# Mutational analysis of an antibody Fv against a Planctomycetota integrase

The target was an integrase from Planctomycetota: MKKHEWREKTEDGGVRLVTATRHAGKWALQSRLKSEMEWTKFPTIPLEDLEALREVIWNKYQRSRVPHGHVLEIDQLIERAKN

The starting Fv, with heavy (HC) and light (LC) chains each numbered sequentially, was: VH: QVQLVQSGAEVKKPGSSVKVSCKASGGSLRRLTLGWVRQAPGQGLEWVGSVMRVIDDTNYARKFQGRVTITADKSSNIAYMELTSLRFEDTAVYYCARWGPPQPDSSNPDKYKSNEVWGQGTTVTVSS VL: QSALTQPPSASGSPGQSVTISCTGTYNDVGGYNFVSWYQQHAGKVPKLMIFEVSKRPSGVPDRFSGSKSGNTASLTVSGLQAEDEADYYCSSIDSSNGRYVFGGGTKLTVL

Structure prediction before any mutation:
Amino acid sequence: MKKHEWREKTEDGGVRLVTATRHAGKWALQSRLKSEMEWTKFPTIPLEDLEALREVIWNKYQRSRVPHGHVLEIDQLIERAKN
Amino acid sequence: QVQLVQSGAEVKKPGSSVKVSCKASGGSLRRLTLGWVRQAPGQGLEWVGSVMRVIDDTNYARKFQGRVTITADKSSNIAYMELTSLRFEDTAVYYCARWGPPQPDSSNPDKYKSNEVWGQGTTVTVSS
Amino acid sequence: QSALTQPPSASGSPGQSVTISCTGTYNDVGGYNFVSWYQQHAGKVPKLMIFEVSKRPSGVPDRFSGSKSGNTASLTVSGLQAEDEADYYCSSIDSSNGRYVFGGGTKLTVL
């Protein structure tokens, strides 16, 4: 299982914690506001989160930390989410 | 279309600092990865550093490590490059640019859609 | 620090082909497909001509092509035209540290 984690600032000044995992060729994403205890799981990853994940994965690929195939998988998910 | 507009020319003394801004219009910096490249008069292109906007992850060229800070303000849609301890050889045009792989073109899969955009450049002159 | 090596100049007559080389290492050229090529006319911002070694963005004429062999990438400009007179830079990413690197540039003269 491959795990990717990041934080992002919300529009109201809070912090959103995001975790994306890849297991058996499938991507899953969950998030939590730092001020809260519960994680939200996303059956379908929202397009904005796919785009953020794409940037995270691309940065790691530039540093040889993930294979190119992971970038291609995220690009396919982005394409499906736009359609 | 995203356009990158940079702050105006600067004249600085050796040992001082400069902070160049790069504002995106026609789109948001929230999902942009930005790089900074400079070009001294009559010289080639030289990468200074970059920031990944999602997590504000930065990477700098070795020669600038310790003298450069690249930041971004998601709410104002502006990125900054600050270079300290200026020297005469820091005289250059400083460009901001969106860097990254072109995305697949959903309507024409045999074509590549480049998202690369360059700012107009900011001339920084270091003189006594 | 390592940089990509380009010849400082190249030339050709209209209609001819010119190839500009860009030599690096395994980590920035040979092992990965991160090489890009930029065209810069005097006083202008650089323009992306080739990315990922050989891919051409929309709007770039197909007489511009890219390739690599070992640790050397090449830009070929066929059917040379007067407007192709410019400075050309290769760039890549050092896969060991994620840092970008540029070549020193090649001044292409159309005779």

All structures and binding effects described here were computed, and none was measured.

## 1. LC F34D/Y100K

Introducing LC F34D/Y100K gave a decline in predicted binding. Aromatic residues in CDR-L1 and CDR-L3 became charged, but neither the variant nor the starting design could be placed reliably on the target, so contacts offered no explanation. The starting design remained the reference, the best design so far.

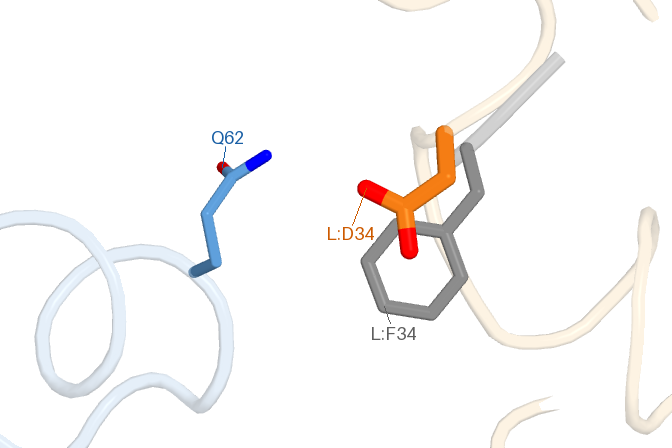
LC F34D near target Q62, with the old binder overlaid on the new pose, the old side chain gray, the new one orange and the target's residues blue. Only one of the repeated predictions is pictured each time, with dashes for its possible hydrogen bonds; some don't hold up in repeat predictions, and the text doesn't count them.

## 2. HC D57Q and LC S95L

HC D57Q with LC S95L registered as a predicted regression from the reference. CDR-H2 lost a negative charge and CDR-L3 exchanged a small hydroxyl side chain for a hydrophobic one. The binding mode remained uncertain, and neither mutation was kept.

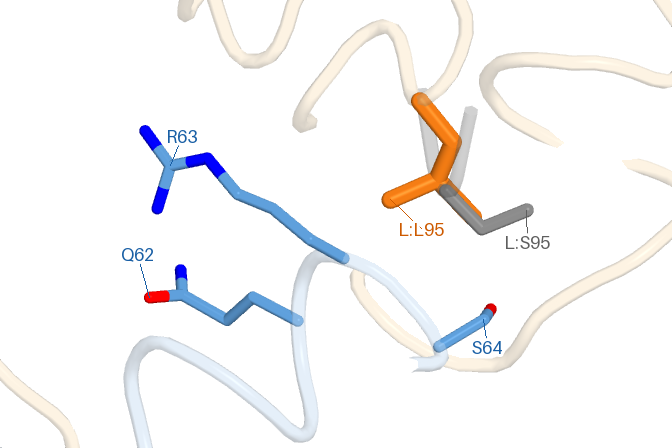
LC S95L beside target Q62, R63 and S64.

## 3. HC G100S and LC F34L

Given HC G100S and LC F34L, the variant was expected to fall short of the reference in binding. It gave up a flexible CDR-H3 glycine and a CDR-L1 aromatic ring, but no dependable model showed which mattered.

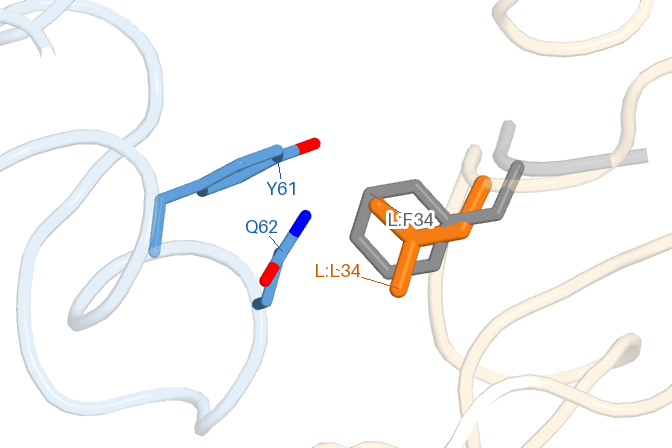
LC F34L beside target Y61 and Q62.

## 4. HC S106R and LC F34V

HC S106R with LC F34V was expected to weaken the complex. CDR-H3 gained a long, positive side chain, while LC position 34 became smaller and β-branched. Again, the placement was too uncertain to interpret.

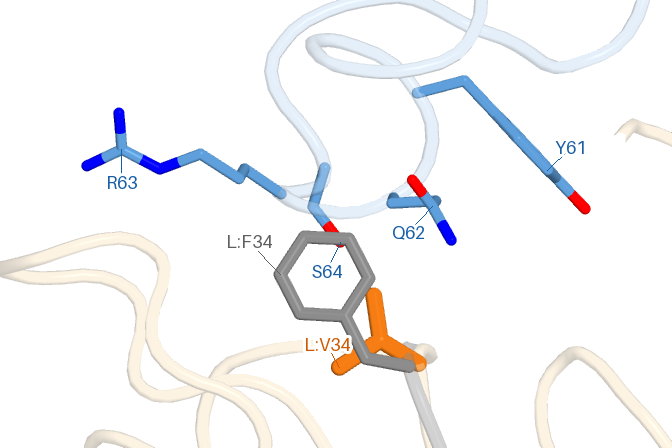
LC F34V near target Y61, Q62, R63 and S64, with the old binder overlaid on the new pose.

## 5. LC Y32H/S95D

Introducing LC Y32H/S95D lowered predicted binding. An imidazole replaced a phenol in CDR-L1 and a carboxylate entered CDR-L3, with no trustworthy contacts to account for the result. The starting design was retained.

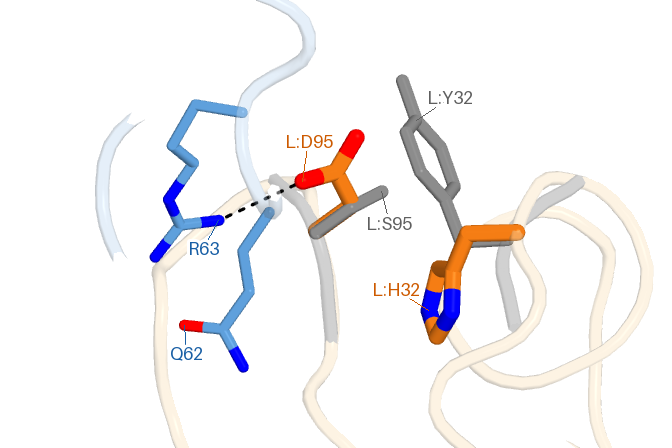
LC Y32H/S95D near target Q62 and R63, with the old binder overlaid on the new pose.

## 6. HC R30Y/Y112R

HC R30Y/Y112R registered as a predicted improvement on the reference, and a defined binding mode emerged. In CDR-H1, HC Y30 rested against target E8 and hydrogen-bonded to the backbone of target R7. In CDR-H3, HC R112 formed a salt bridge with target D75, despite lying near the like-charged target R54. Engaging both a strand and a helix may have settled the Fv's orientation, though neither mutation was tested alone. This variant became the reference.

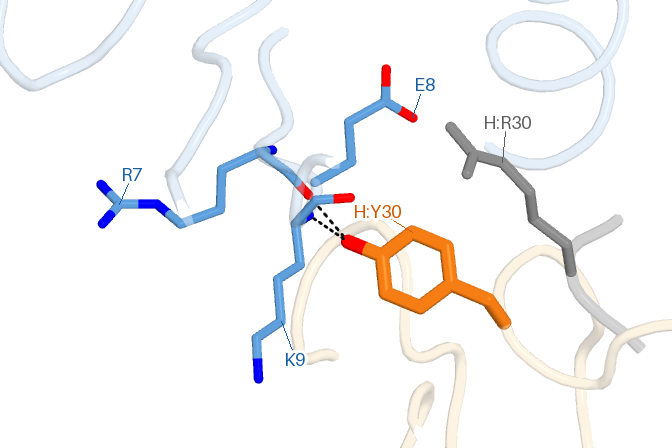
HC R30Y beside target R7, E8 and K9.

## 7. HC S106G/S107R

Given HC S106G/S107R, binding was expected to fall far short of the reference. Neither CDR-H3 serine had touched the target consistently, yet the variant could no longer be positioned reliably. Lost side-chain contacts did not explain this, although the loop's conformation may have changed.

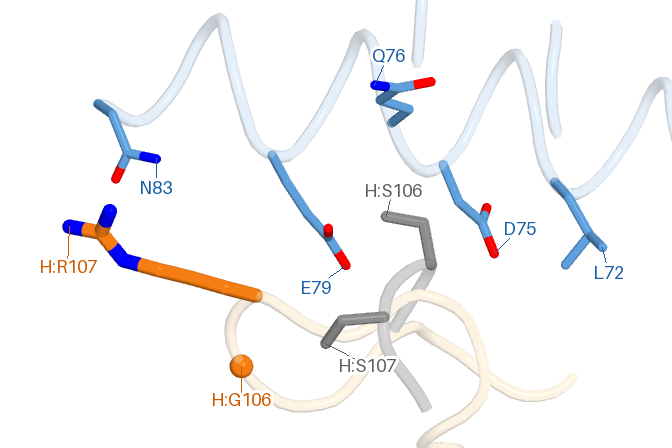
HC S106G/S107R near target L72, D75 and E79, with the variant overlaid on the earlier design's pose.

## 8. HC S107G and LC G98R

HC S107G with LC G98R was expected to weaken the complex greatly. HC S107 had lacked a stable contact, while LC G98 in CDR-L3 had grazed target Q62 and R63. Arginine there might have crowded these residues or repelled R63, but the variant's placement was too uncertain to tell.

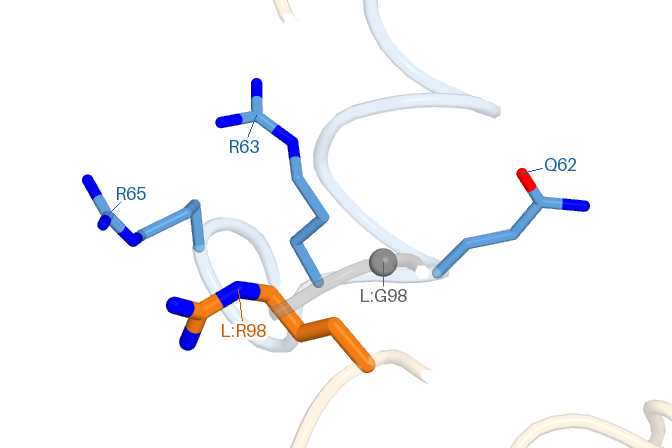
LC G98R beside target Q62, R63 and R65.

## 9. HC M52L/Q103T

Introducing HC M52L/Q103T improved predicted binding, and both mutations were carried forward. In CDR-H2, HC M52 had lain against target helix residues E55, V56 and N59, of which leucine retained E55 and N59. HC position 103 in CDR-H3 only brushed target R54 before and after, and HC R31 lost its packing against target E48 and A52. These contacts did not explain the gain, although the less flexible leucine may have been cheaper to immobilize.

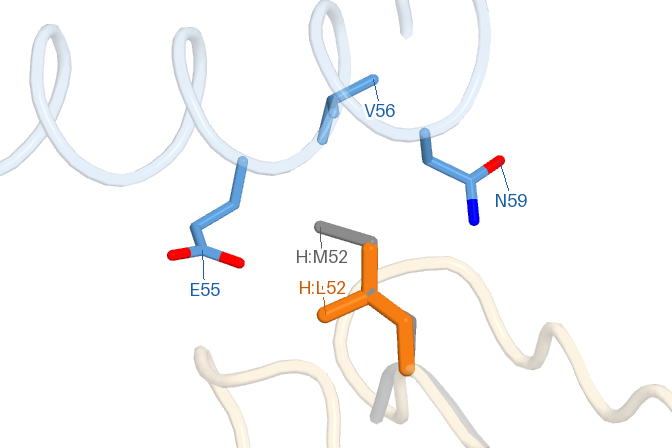
HC M52L beside target E55, V56 and N59.

## 10. HC V54I

HC V54I marked a predicted advance on the reference and replaced it. This CDR-H2 residue kept its packing against target W6 and its main-chain hydrogen bond with target R7, and now also reached target A52 and V56. The extra carbon probably filled hydrophobic space between strand and helix. HC R31 also gained a hydrogen bond to the backbone of target E48.

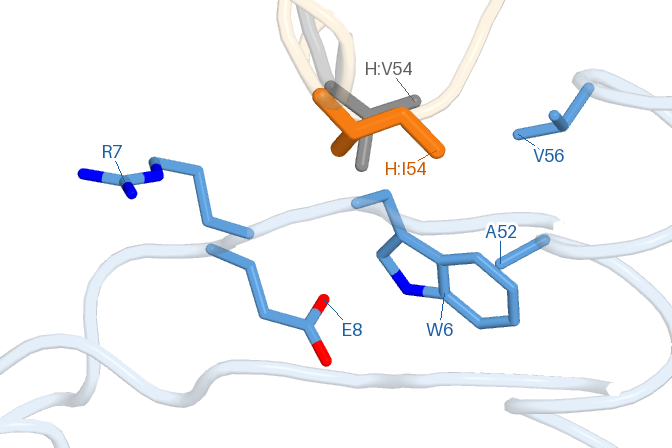
HC V54I among target W6, R7, A52 and V56.

## 11. HC L52I/I54L

Given HC L52I/I54L, the variant was expected to bind far less well than the reference. HC I52 kept target E55 but lost N59. HC L54 kept target W6 and A52 but lost V56 and the main-chain bond with R7, although HC Y30 regained its bond to that backbone. Since both mutations preserved size and hydrophobicity, branching appeared to matter at one or both positions.

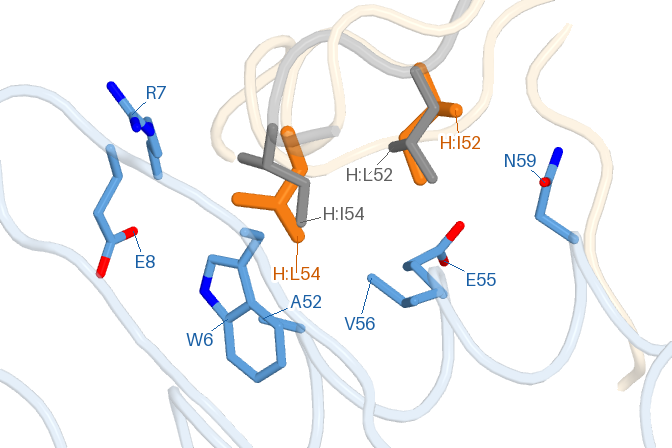
HC L52I/I54L among target W6, R7, A52, E55, V56 and N59.

## 12. HC R31H and LC D94S

HC R31H with LC D94S was expected to leave the complex about as stable as before, and the reference stood. HC R31 in CDR-H1 had formed salt bridges with target E8 and E48 and bonded to the E48 backbone, whereas histidine only hydrogen-bonded to E8. LC position 94 lost a marginal contact with target Q62, LC Y32 disengaged from target Y61 and S64, and LC S95 lost its bond to S64. Relief of repulsion between HC R31 and target R16, plus a new hydrogen bond from LC E52 to target Y61, may have compensated.

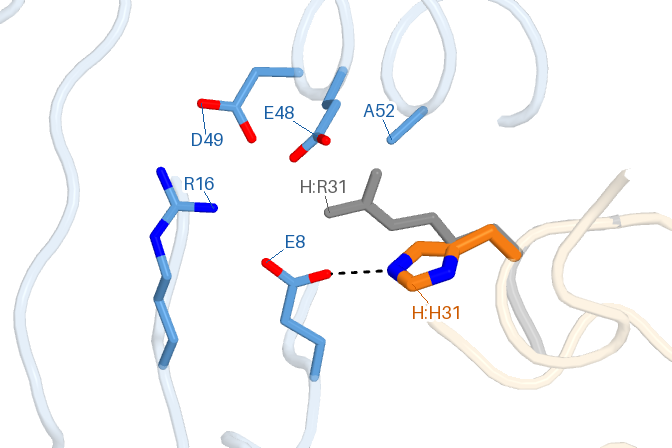
HC R31H near target E8, R16 and E48.

## 13. HC I55T/W99L

Introducing HC I55T/W99L raised predicted binding and established a new reference. HC T55 in CDR-H2 lay against target W6 and V56, as isoleucine had, while HC position 99 in CDR-H3 made no persistent contact in either form. Nearby, HC T33 replaced HC D57 as a hydrogen-bond partner of target N59, contact with target V56 passed from HC I54 to HC L52, and HC R31 lost its bond to the target E48 backbone. The benefit may thus have come from a resettling of the loops, attributable to neither mutation alone.

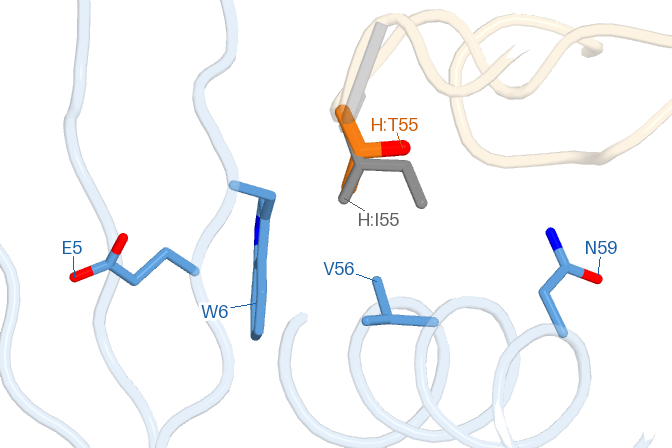
HC I55T beside target E5, W6, V56 and N59.

## 14. HC L32N and LC F34Y

HC L32N with LC F34Y registered as a large predicted regression from the reference. HC position 32 in CDR-H1 only skimmed target E55 in both designs. LC F34 had packed against target Y61 and Q62, but tyrosine kept only Y61. The salt bridge from HC R98 to target E55 and the backbone bond from LC S95 to target S64 also disappeared. Added polarity at either site may have displaced neighbouring loops.

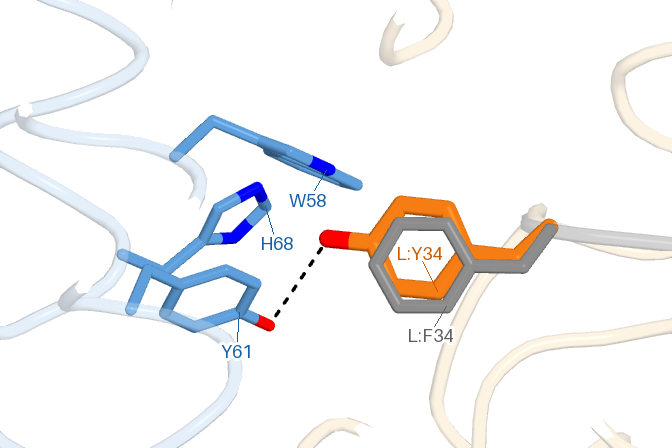
LC F34Y near target W58, Y61 and H68, with the old binder overlaid on the new pose.

## 15. HC L52F/T103Q

Given HC L52F/T103Q, binding was expected to fall well below that of the reference. HC F52 still lay against target E55 and V56, and HC Q103 still grazed target R54. However, HC T33 lost its backbone bond to target E55 and its bond to N59, and HC I54 lost its main-chain pairing with target R7. New contacts from HC Y30 to target E8 and from HC R31 to target E48 apparently failed to compensate. The bulky ring plausibly pushed its neighbours out of position, though its effect was not isolated.

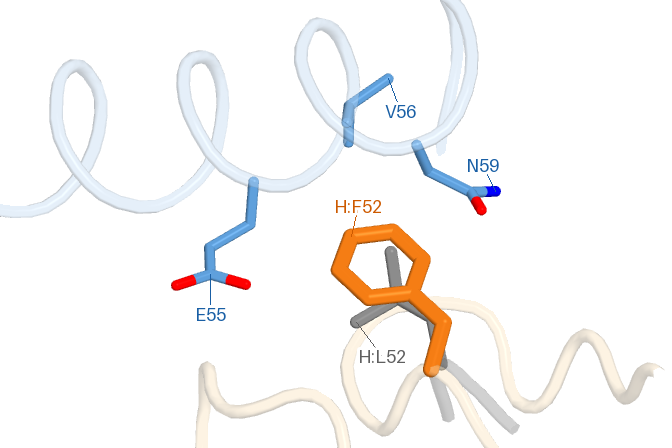
HC L52F beside target E55, V56 and N59.

## The resulting design and the target's preferences

The best design came from round 13 and carried HC R30Y/M52L/V54I/I55T/W99L/Q103T/Y112R with an unchanged LC. It had a confidently modelled interface and was predicted to bind far better than the starting Fv.

Its sequence was: VH: QVQLVQSGAEVKKPGSSVKVSCKASGGSLYRLTLGWVRQAPGQGLEWVGSVLRITDDTNYARKFQGRVTITADKSSNIAYMELTSLRFEDTAVYYCARLGPPTPDSSNPDKRKSNEVWGQGTTVTVSS VL: QSALTQPPSASGSPGQSVTISCTGTYNDVGGYNFVSWYQQHAGKVPKLMIFEVSKRPSGVPDRFSGSKSGNTASLTVSGLQAEDEADYYCSSIDSSNGRYVFGGGTKLTVL

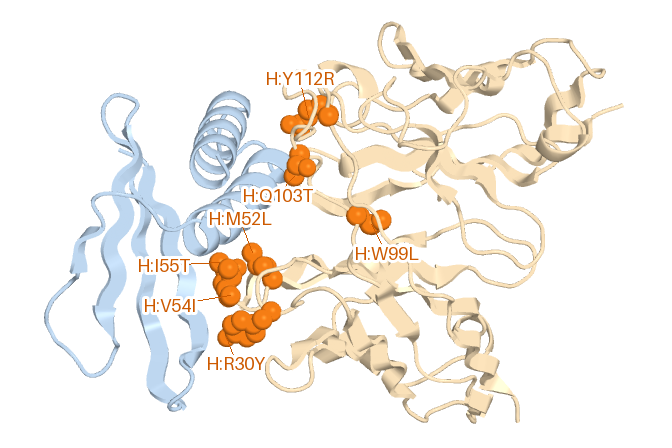
The final complex, with the target pale blue, the binder pale orange and side chains that differ from the start as orange spheres.

At the target's strands, the predictions favored an aromatic HC Y30 against E8, and β-branched HC I54 and T55 against W6, with the I54 backbone paired to R7. Along the central helix, they favored a medium-sized aliphatic HC L52 against target E55 and V56, a hydroxyl at HC T33 for E55 and N59, and HC P101 and P102 against W58. Complementary charges joined HC R98 to target E55, HC D57 to target R63 and HC R112 to target D75, whereas the salt bridges of HC R31 appeared replaceable.

In the LC, the predictions favored the plain phenyl ring of F34 against target Y61 and Q62, with hydrogen bonds from LC Y32 and the S95 backbone to target S64, and from LC Y100 to target Q62. Although each unfavorable mutation had a partner that could share the blame, the predictions argued against replacing LC F34, altering the branching of HC L52 and I54, placing a ring at HC position 52, or introducing arginine at HC positions 106 and 107 or LC position 98.